# Reshaping a minibinder against a DUF3168 protein

The surface this minibinder covers is a stretch of β-strands and adjoining loops on a DUF3168 domain-containing protein from an Omnitrophica bacterium. It mixes aromatic and aliphatic side chains with charged ones, and the binder lays two helices across it.

Target sequence: MSDSSDVDAAVVTKLSGDATLMALMTDGVFMDISASGETKFVIVSQMAHEDDYVFDGRVWETFTYLIKAVDRSTSGATVKTAAARIDTLLQDVALTITGYGHLLTRRTERVRYTEVDSVDQDIRWQHRGGMYQVVVAPTS

Starting binder sequence: SDLKRMEELAERLYELAAKDDPKADEVFAELAELAGKSKDKEARQAFVDLVEELAKYTTRFMLILLEEAQKYKDEVHAKAIRAYANKRAELNS

The two are predicted to dock like this:
């Protein structure tokens, strides 16, 4: 029995299990929003989940994730390095996903921007990563 | 025959892929198209077997396979996608 939360888990596990990435993003990997006090982390957000039918049957599913490194800094150097590592970990790399056969993962768009802190206008948050398409088929 | 052509294209696919040659994508697209148009059950199964074998080595051609499946809406491509997924899951165990 397949479930979209298993794909979320596979993505998070792949990223949080990498020592190189975690050394850059020391606060860890979070779905959607970080906890209070974190300053160096990866955000994973599921943006879309689509079923694709071929013939008269459901054959594969496409998940679209926003995945970005976030760093409280005036410099984008750390997030640049972290985003490159994220891409190495995901682009064309097989994932282990409970209930699914993984077909492919690819980056479809690059994302980069600087956010001004809502409380302290001198604080900057650097964001860098991409939109990733994870395509799977349920196992039978 | 379609089966003979499929075998020739598969051999060429492996040669080009081993060299990381971008023309491998064109050859895979031709394989998928032939499978979708062919009435030869052996040729169609050969394509399924090829895709299953590719699960051991690469995800490179999967976007092309998905595009061909959408274009032709043929059972052979659905079978190939399923075989790939099952093999991928098997390899993860």
């Amino acid at each position: 029995m397949s479930d979209s939360s298993d794909v979320d888990a596979a993505v998070v596990t792949k990223l949080s299990g990498d020592a190189t990435l975690m050394a850059l993003m020391t606060d860890g990997v979070f779905m959607d929003i970080s906890a209070s006090g974190e300053t160096k982390f990866v955000i994973v957000s599921q943006m879309a989940h689509e079923d694709d039918y071929v013939f008269d049957g459901r054959v594969w599913e496409t998940f679209t994730y926003l995945i970005k490194a976030v760093d409280r800094s005036t410099s984008g150097a750390t997030v640049k390095t972290a985003a490159a590592r994220i891409d190495t970990l995901l682009q064309d790399v097989a994932l282990t996903i409970t209930g699914y056969g993984h077909l492919l993962t690819r980056r479809t768009e690059r994302v980069r921007y600087t956010e001004v802190d809502s409380v302290d206008q001198d604080i900057r948050w650097q964001h860098r990563g991409g939109m990733y398409q994870v395509v799977v088929a349920p196992t039978s | 025959s379609d089966l003979k052509r499929m075998e020739e294209l598969a051999e060429r696919l492996y040669e080009l892929a081993a060299k990381d040659d971008p023309k491998a994508d064109e050859v895979f697209a031709e394989l998928a198209e032939l499978a979708g148009k062919s009435k030869d059950k052996e040729a169609r199964q050969a394509f399924v077997d090829l895709v299953e074998e590719l699960a051991k080595y690469t995800t490179r051609f999967m976007l092309i396979l998905l595009e061909e499946a959408q274009k032709y809406k043929d059972e052979v491509h659905a079978k190939a996608i399923r075989a790939y997924a099952n093999k991928r899951a098997e390899l993860n165990s």

Binder helix 4 lies over target D52, W60, L103, L104 and R106, while helix 5 runs from target F55 past V59 and L103 toward A94. Each step alters the parent, the best design up to that point. All structures and effects on binding are computational predictions, not measurements.

## Step 1: Y84->F

Binder Y84, in helix 5, rests against target L103, and Y84->F removes its hydroxyl. The modeled complex suggests that binding is about the same as the parent's. F84 keeps the L103 contact, so the ring is probably what matters here. The parent stays.

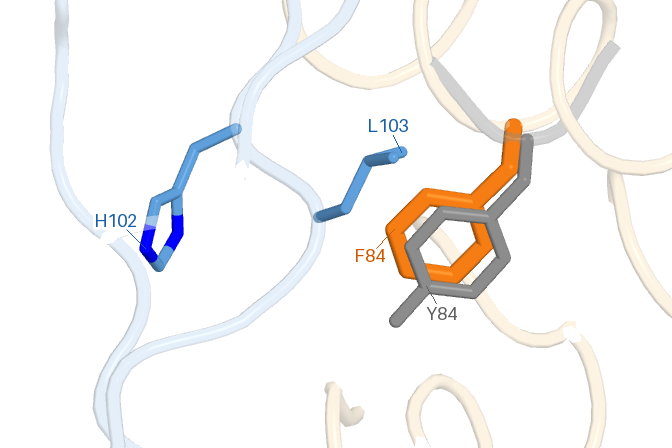
Y84->F beside target H102 and L103, with the old side chain in gray, the new one in orange and target residues in blue. In every panel, a dashed line is a polar contact in that particular model; the discussion ignores those that don't recur across predictions.

## Step 2: R82->P and N86->R

In binder helix 5, R82 hydrogen-bonds to the backbone of target R58, and N86 grazes target T139 and S140. The double variant shows far poorer predicted binding and is dropped.

P82 has no stable target contact and R86 only brushes T139, although binder A78 now meets target V54. Proline lacks the amide hydrogen that a helix relies on, making it a plausible cause, but the two effects cannot be separated.

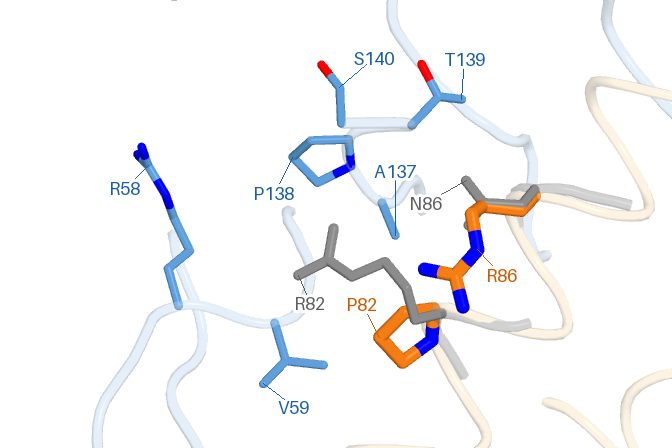
R82->P and N86->R near target R58, V59, T139 and S140.

## Step 3: L66->E and N92->D

Binder L66, in helix 4, contacts target W60 and V135, while the loop residue N92 lies against target T96. With both made acidic, the design is predicted to underperform the parent by a wide margin and is discarded.

The variant cannot be placed reliably on the target. A glutamate at 66 would sit beside nonpolar side chains and near target D52, which may repel it, though N92->D could also contribute.

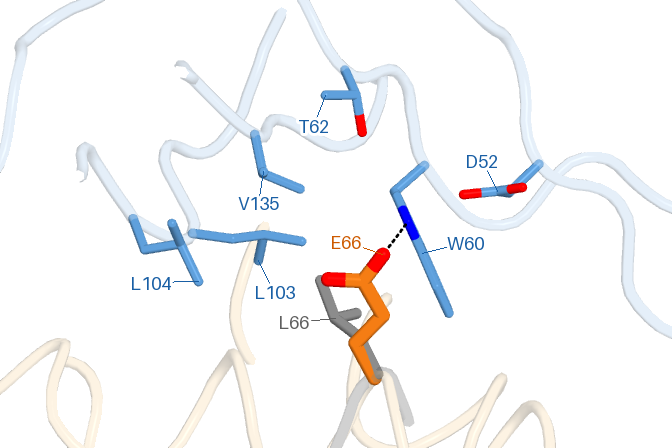
L66->E among target D52, W60, L103, L104 and V135.

## Step 4: M62->L and A78->L

Binder M62, in helix 4, lies on target L103 and L104, and A78, in helix 5, skims target V54 and V59. Built from the parent, the variant with two new leucines is expected to be much the weaker binder and is not kept.

No dependable binding geometry emerges. Both substitutions are nonpolar, so shape or bulk is the likelier problem, but this pair alone cannot show where.

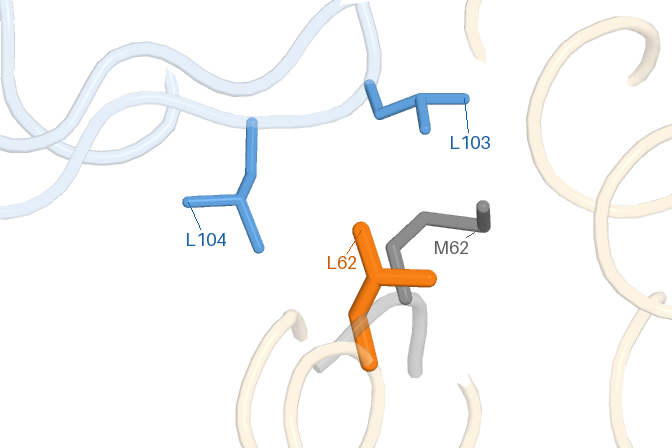
M62->L next to target L103 and L104.

## Step 5: M62->L

Here M62->L is made alone, again replacing the binder methionine that covers target L103 and L104. The model suggests that it loosens binding, so the parent stays.

L62 still touches both leucines. Binder L63 gains target L104, and binder N92 swaps its packing against target T96 for a backbone hydrogen bond. These contacts do not explain the loss, though flexible methionine may fit better than branched leucine. The larger loss in step 4 suggests that A78->L does additional harm.

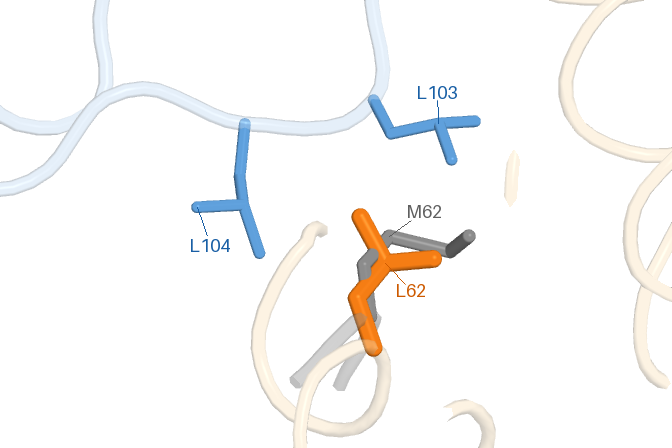
M62->L, as a single substitution, against target L103 and L104.

## Step 6: Q70->K and Y84->F

Binder Q70, in helix 4, hydrogen-bonds to target D52 and leans on W60, while binder Y84 contacts target L103. This variant shows better predicted binding and becomes the parent, with both substitutions carried forward.

K70 forms a salt bridge with D52 and still lies along W60. F84 retains L103, and binder R88 gains a hydrogen bond to the backbone of target H102. Since Y84->F alone made little difference, the lysine is the likely source of the gain: its charge complements the aspartate while its methylene chain suits the indole ring.

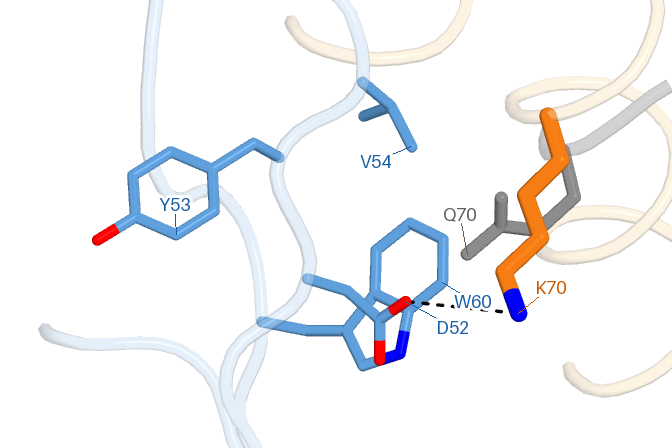
Q70->K with target D52, Y53, V54 and W60.

## Step 7: L63->K and A89->L

Binder L63, in helix 4, touches target L104 and R106. Binder A89, in helix 5, lies just within reach of target Y100, G101 and T139. The pair of substitutions is predicted to fall far short of the parent and is set aside.

K63 gives up L104 and brings a positive charge close to R106, while L89 presses against T139. Binder T59 gains a hydrogen bond to the backbone of target D92, and binder L66 meets target V135. However, binder N86 and R88 lose their hydrogen bonds to target S140 and H102, respectively. Charge repulsion and a displaced helix 5 are both possible causes.

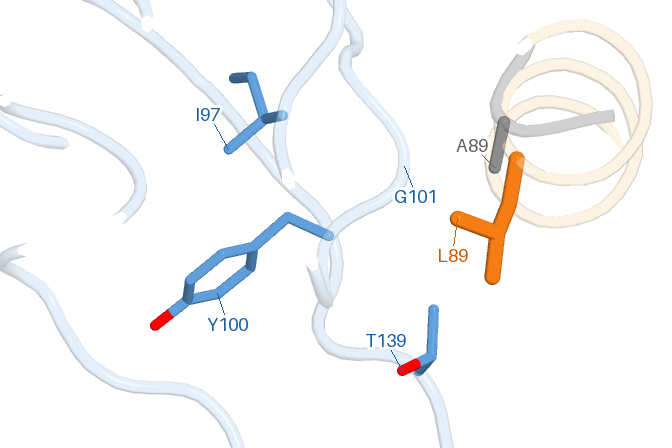
A89->L near target I97, Y100, G101 and T139.

## Step 8: A78->E and I81->L

In binder helix 5, A78 lightly touches target F55 and V59, and I81 nestles among target V59, W60 and L103. The resulting variant is computed to be a far weaker binder, and the parent stays.

E78 makes only glancing contacts, and L81 keeps V59 and W60 but loses L103. Binder L66 picks up target V135, while hydrogen bonds from binder N86 to target S140 and from binder R88 to target H102 disappear. Isoleucine's shape may be needed to span all three residues, or position 78 may tolerate bulk poorly, as step 4 also hints.

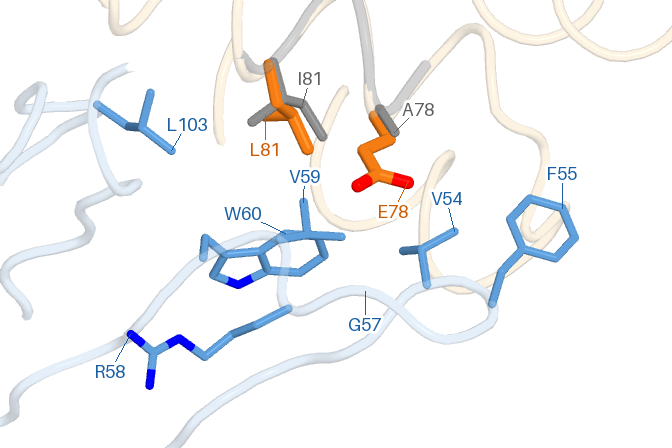
A78->E and I81->L facing target V54, F55, R58, V59, W60 and L103.

## Step 9: A85->V

Binder A85, in helix 5, sits against target G101 and A137. The modeled complex suggests that A85->V leaves binding essentially unchanged, and it is not adopted.

The binder does shift, and V85 meets target W60 and L103 instead. Binder M62, L66 and R82 find new partners, while binder A69 and K70 leave W60 and L63 leaves target R106. Valine seems too large for the original niche, with the new arrangement roughly compensating.

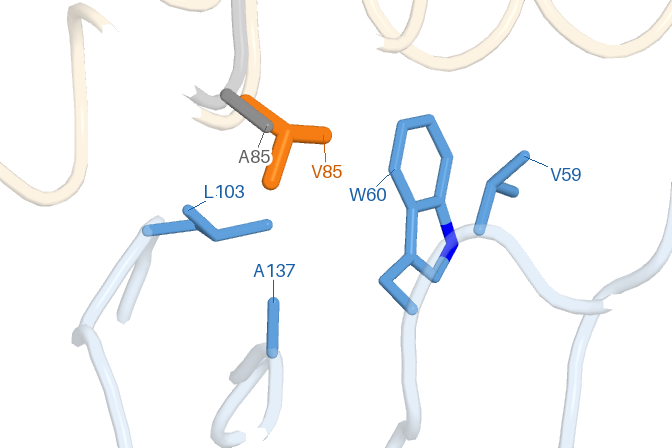
A85->V near target V59, W60, L103 and A137, with the old binder laid onto the new pose.

## Step 10: T59->S

Binder T59, in the loop before helix 4, touches target L104, and T59->S removes one methyl group. The variant shows improved predicted binding and becomes the parent.

S59 keeps the L104 contact, and binder R88 loses its hydrogen bond to target H102, so the contacts do not account for the gain. A smaller, unbranched residue may let the loop settle more easily.

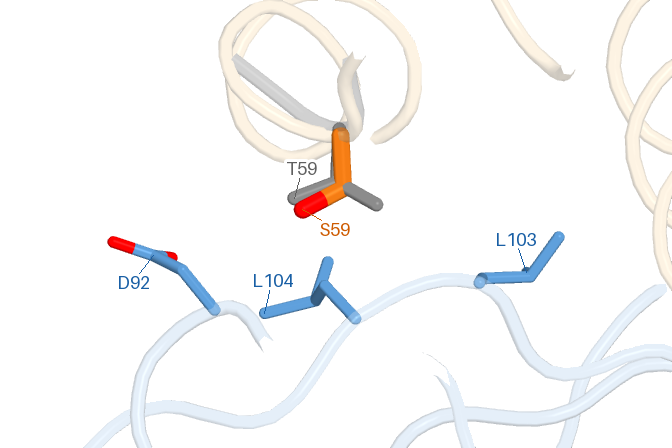
T59->S beside target D92, L103 and L104.

## Step 11: L66->Y

In this parent, binder L66 rests on target W60. With tyrosine in its place, the design is predicted to roughly match the parent, which is retained.

Y66 hydrogen-bonds to target D52 and contacts V54 and W60, and helix 5 gains some contacts too. Meanwhile, binder M62 loses target L103 and L104, and binder A69 loses W60. The larger ring appears to buy new interactions at the cost of existing ones.

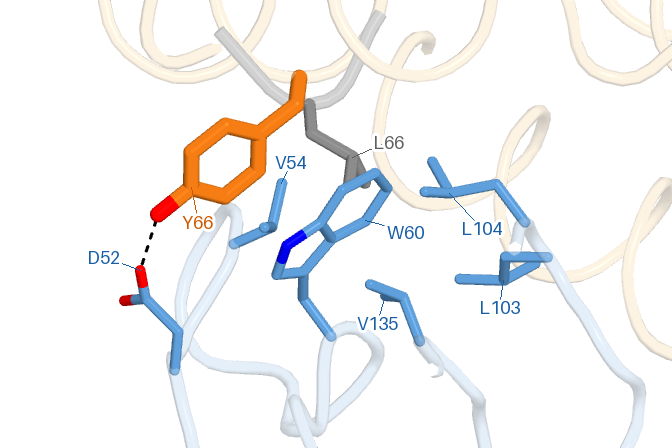
L66->Y among target D52, V54, W60, L103 and L104.

## Step 12: L66->R and R82->K

Binder L66 contacts target W60, and binder R82 now lies against target V59. The variant carrying both substitutions is expected to be the weaker binder and is dropped.

R66 forms a salt bridge with target D52 and keeps W60. K82 hydrogen-bonds to the backbone of target P138 and touches S140. Binder M62 moves from target L103 and L104 to W60, which binder A69 loses. Similar losses were tolerated in step 11, so they are an incomplete explanation. A second positive charge near binder K70 may be unfavorable, though neither substitution is isolated.

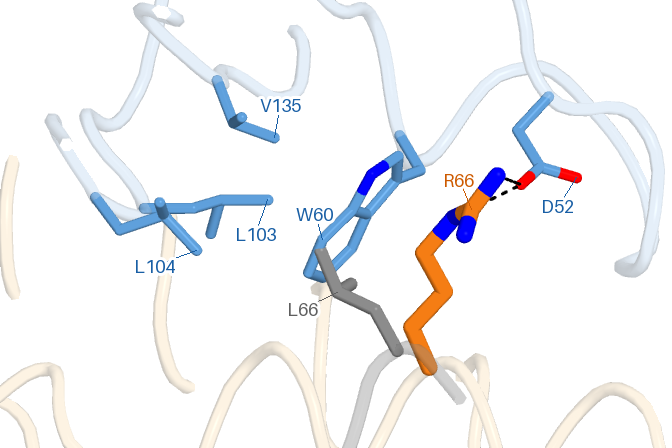
L66->R with target D52, W60, L103, L104 and V135.

## Step 13: S59->V and A85->N

Binder S59 touches target L104, and binder A85 fits against target G101 and A137. With both enlarged, the model suggests that binding loosens greatly, so the parent stays.

The prediction settles on no trustworthy arrangement. Valine restores the branching removed in step 10, and asparagine puts a polar amide into a close, largely nonpolar space. Either could be responsible.

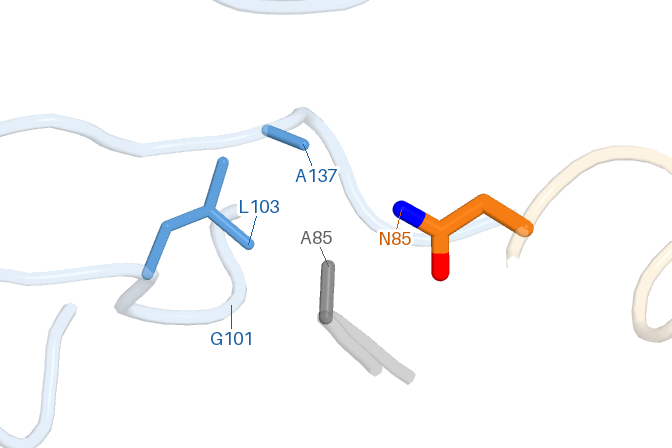
A85->N near target G101, L103 and A137, with the variant laid onto the earlier design's pose.

## Step 14: A69->V

Binder A69, in helix 4, lies against target V54 and W60. The A69->V variant shows poorer predicted binding and is not kept.

V69 touches the same two residues. Binder R88 regains its hydrogen bond to target H102, but binder A85 loses target A137. The extra bulk may nudge the binder out of position, and valine also favors a helix less than alanine does.

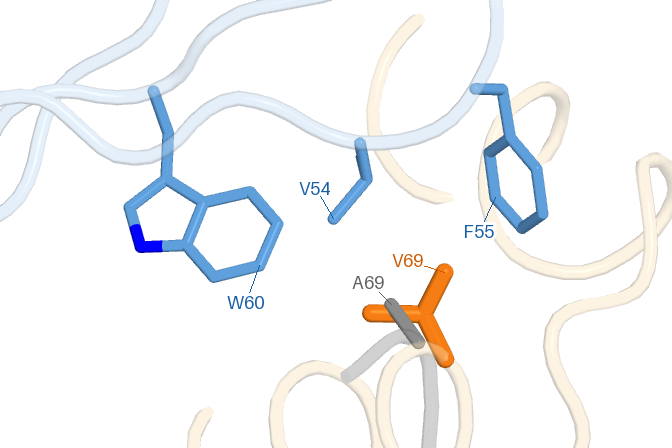
A69->V against target V54, F55 and W60.

## Step 15: A69->F and A85->I

This step replaces two binder alanines: A69, on target V54 and W60, and A85, on target G101 and A137. The design is predicted to rank far below the parent and is discarded.

Its placement on the target is too uncertain to read contacts from. Crowding is a reasonable inference, since even valine is unfavorable at 69 and shifts the binder at 85, but each substitution's share is unknown.

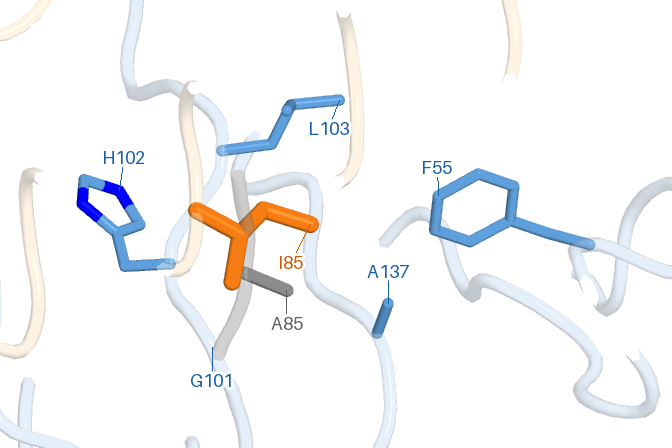
A85->I near target G101, H102, L103 and A137.

## Step 16: R88->K

Binder R88, in helix 5, contacts target A94, and R88->K keeps its charge on a shorter side chain. The variant is expected to be neither appreciably stronger nor weaker, so the parent stays.

K88 only skirts target A94, G101 and H102, and binder S59 loses target L104. Arginine's particular contacts here probably contribute little.

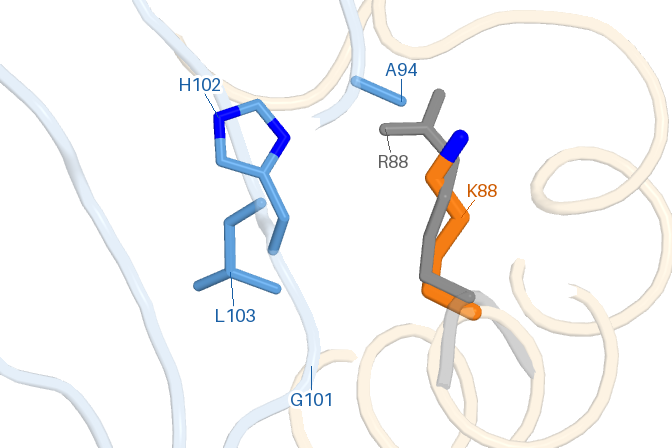
R88->K beside target A94, G101, H102 and L103.

## Step 17: A18->G and R82->Q

Binder A18, in helix 1, has no lasting contact with the target, while binder R82 touches target V59. The modeled complex suggests little change in binding, and neither substitution is carried forward.

G18 likewise makes no stable contact. Q82 hydrogen-bonds to the backbone of target P138 and touches S140, while binder A85 loses target A137. Position 82 appears able to trade partners and do without a positive charge.

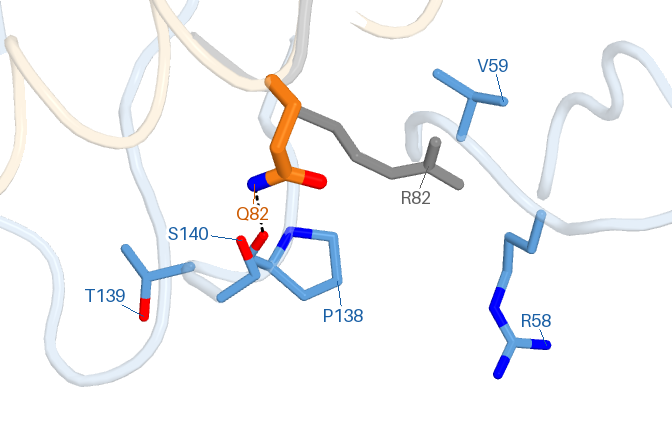
R82->Q near target R58, V59, P138, T139 and S140.

## The final design: T59->S, Q70->K and Y84->F

The best design is the parent from step 10. It is predicted to bind far better than the starting design, and its interface is modeled with confidence.

Final binder sequence: SDLKRMEELAERLYELAAKDDPKADEVFAELAELAGKSKDKEARQAFVDLVEELAKYTSRFMLILLEEAKKYKDEVHAKAIRAFANKRAELNS

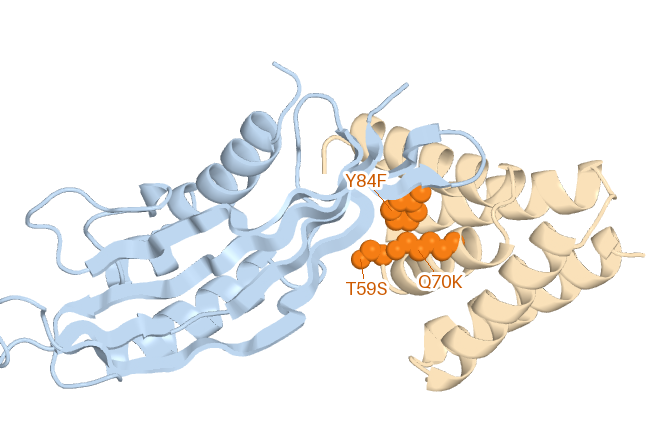
The final complex, with the target in pale blue, the binder in pale orange and side chains that differ from the start as orange spheres.

## What this target wants from a binder

The predictions favor close nonpolar packing around target W60, L103 and L104. On the binder, that means methionine at 62, leucine at 63, leucine or tyrosine at 66, isoleucine at 81 and an aromatic ring at 84. The preferences at 63 and 81 are less certain, because they come from paired substitutions.

Beside this core, the models favor lysine at binder position 70, pairing with target D52, and serine at binder position 59. Alanine is preferred at 69 and is the safest choice at 78, 85 and 89, although valine at 85 is tolerated with a shift. At the edges, binder E75 meets target F55, and binder N86 and N92 hydrogen-bond to target S140 and T96. Binder positions 82 and 88 appear to accept some other long polar side chains.

The predictions argue against bulk at the binder's close-fitting alanines and, more tentatively, against proline within helix 5, either charge at 66 and a positive charge facing target R106. A new polar contact is not enough by itself: the one that accompanies a predicted gain, at position 70, also preserves the packing against target W60.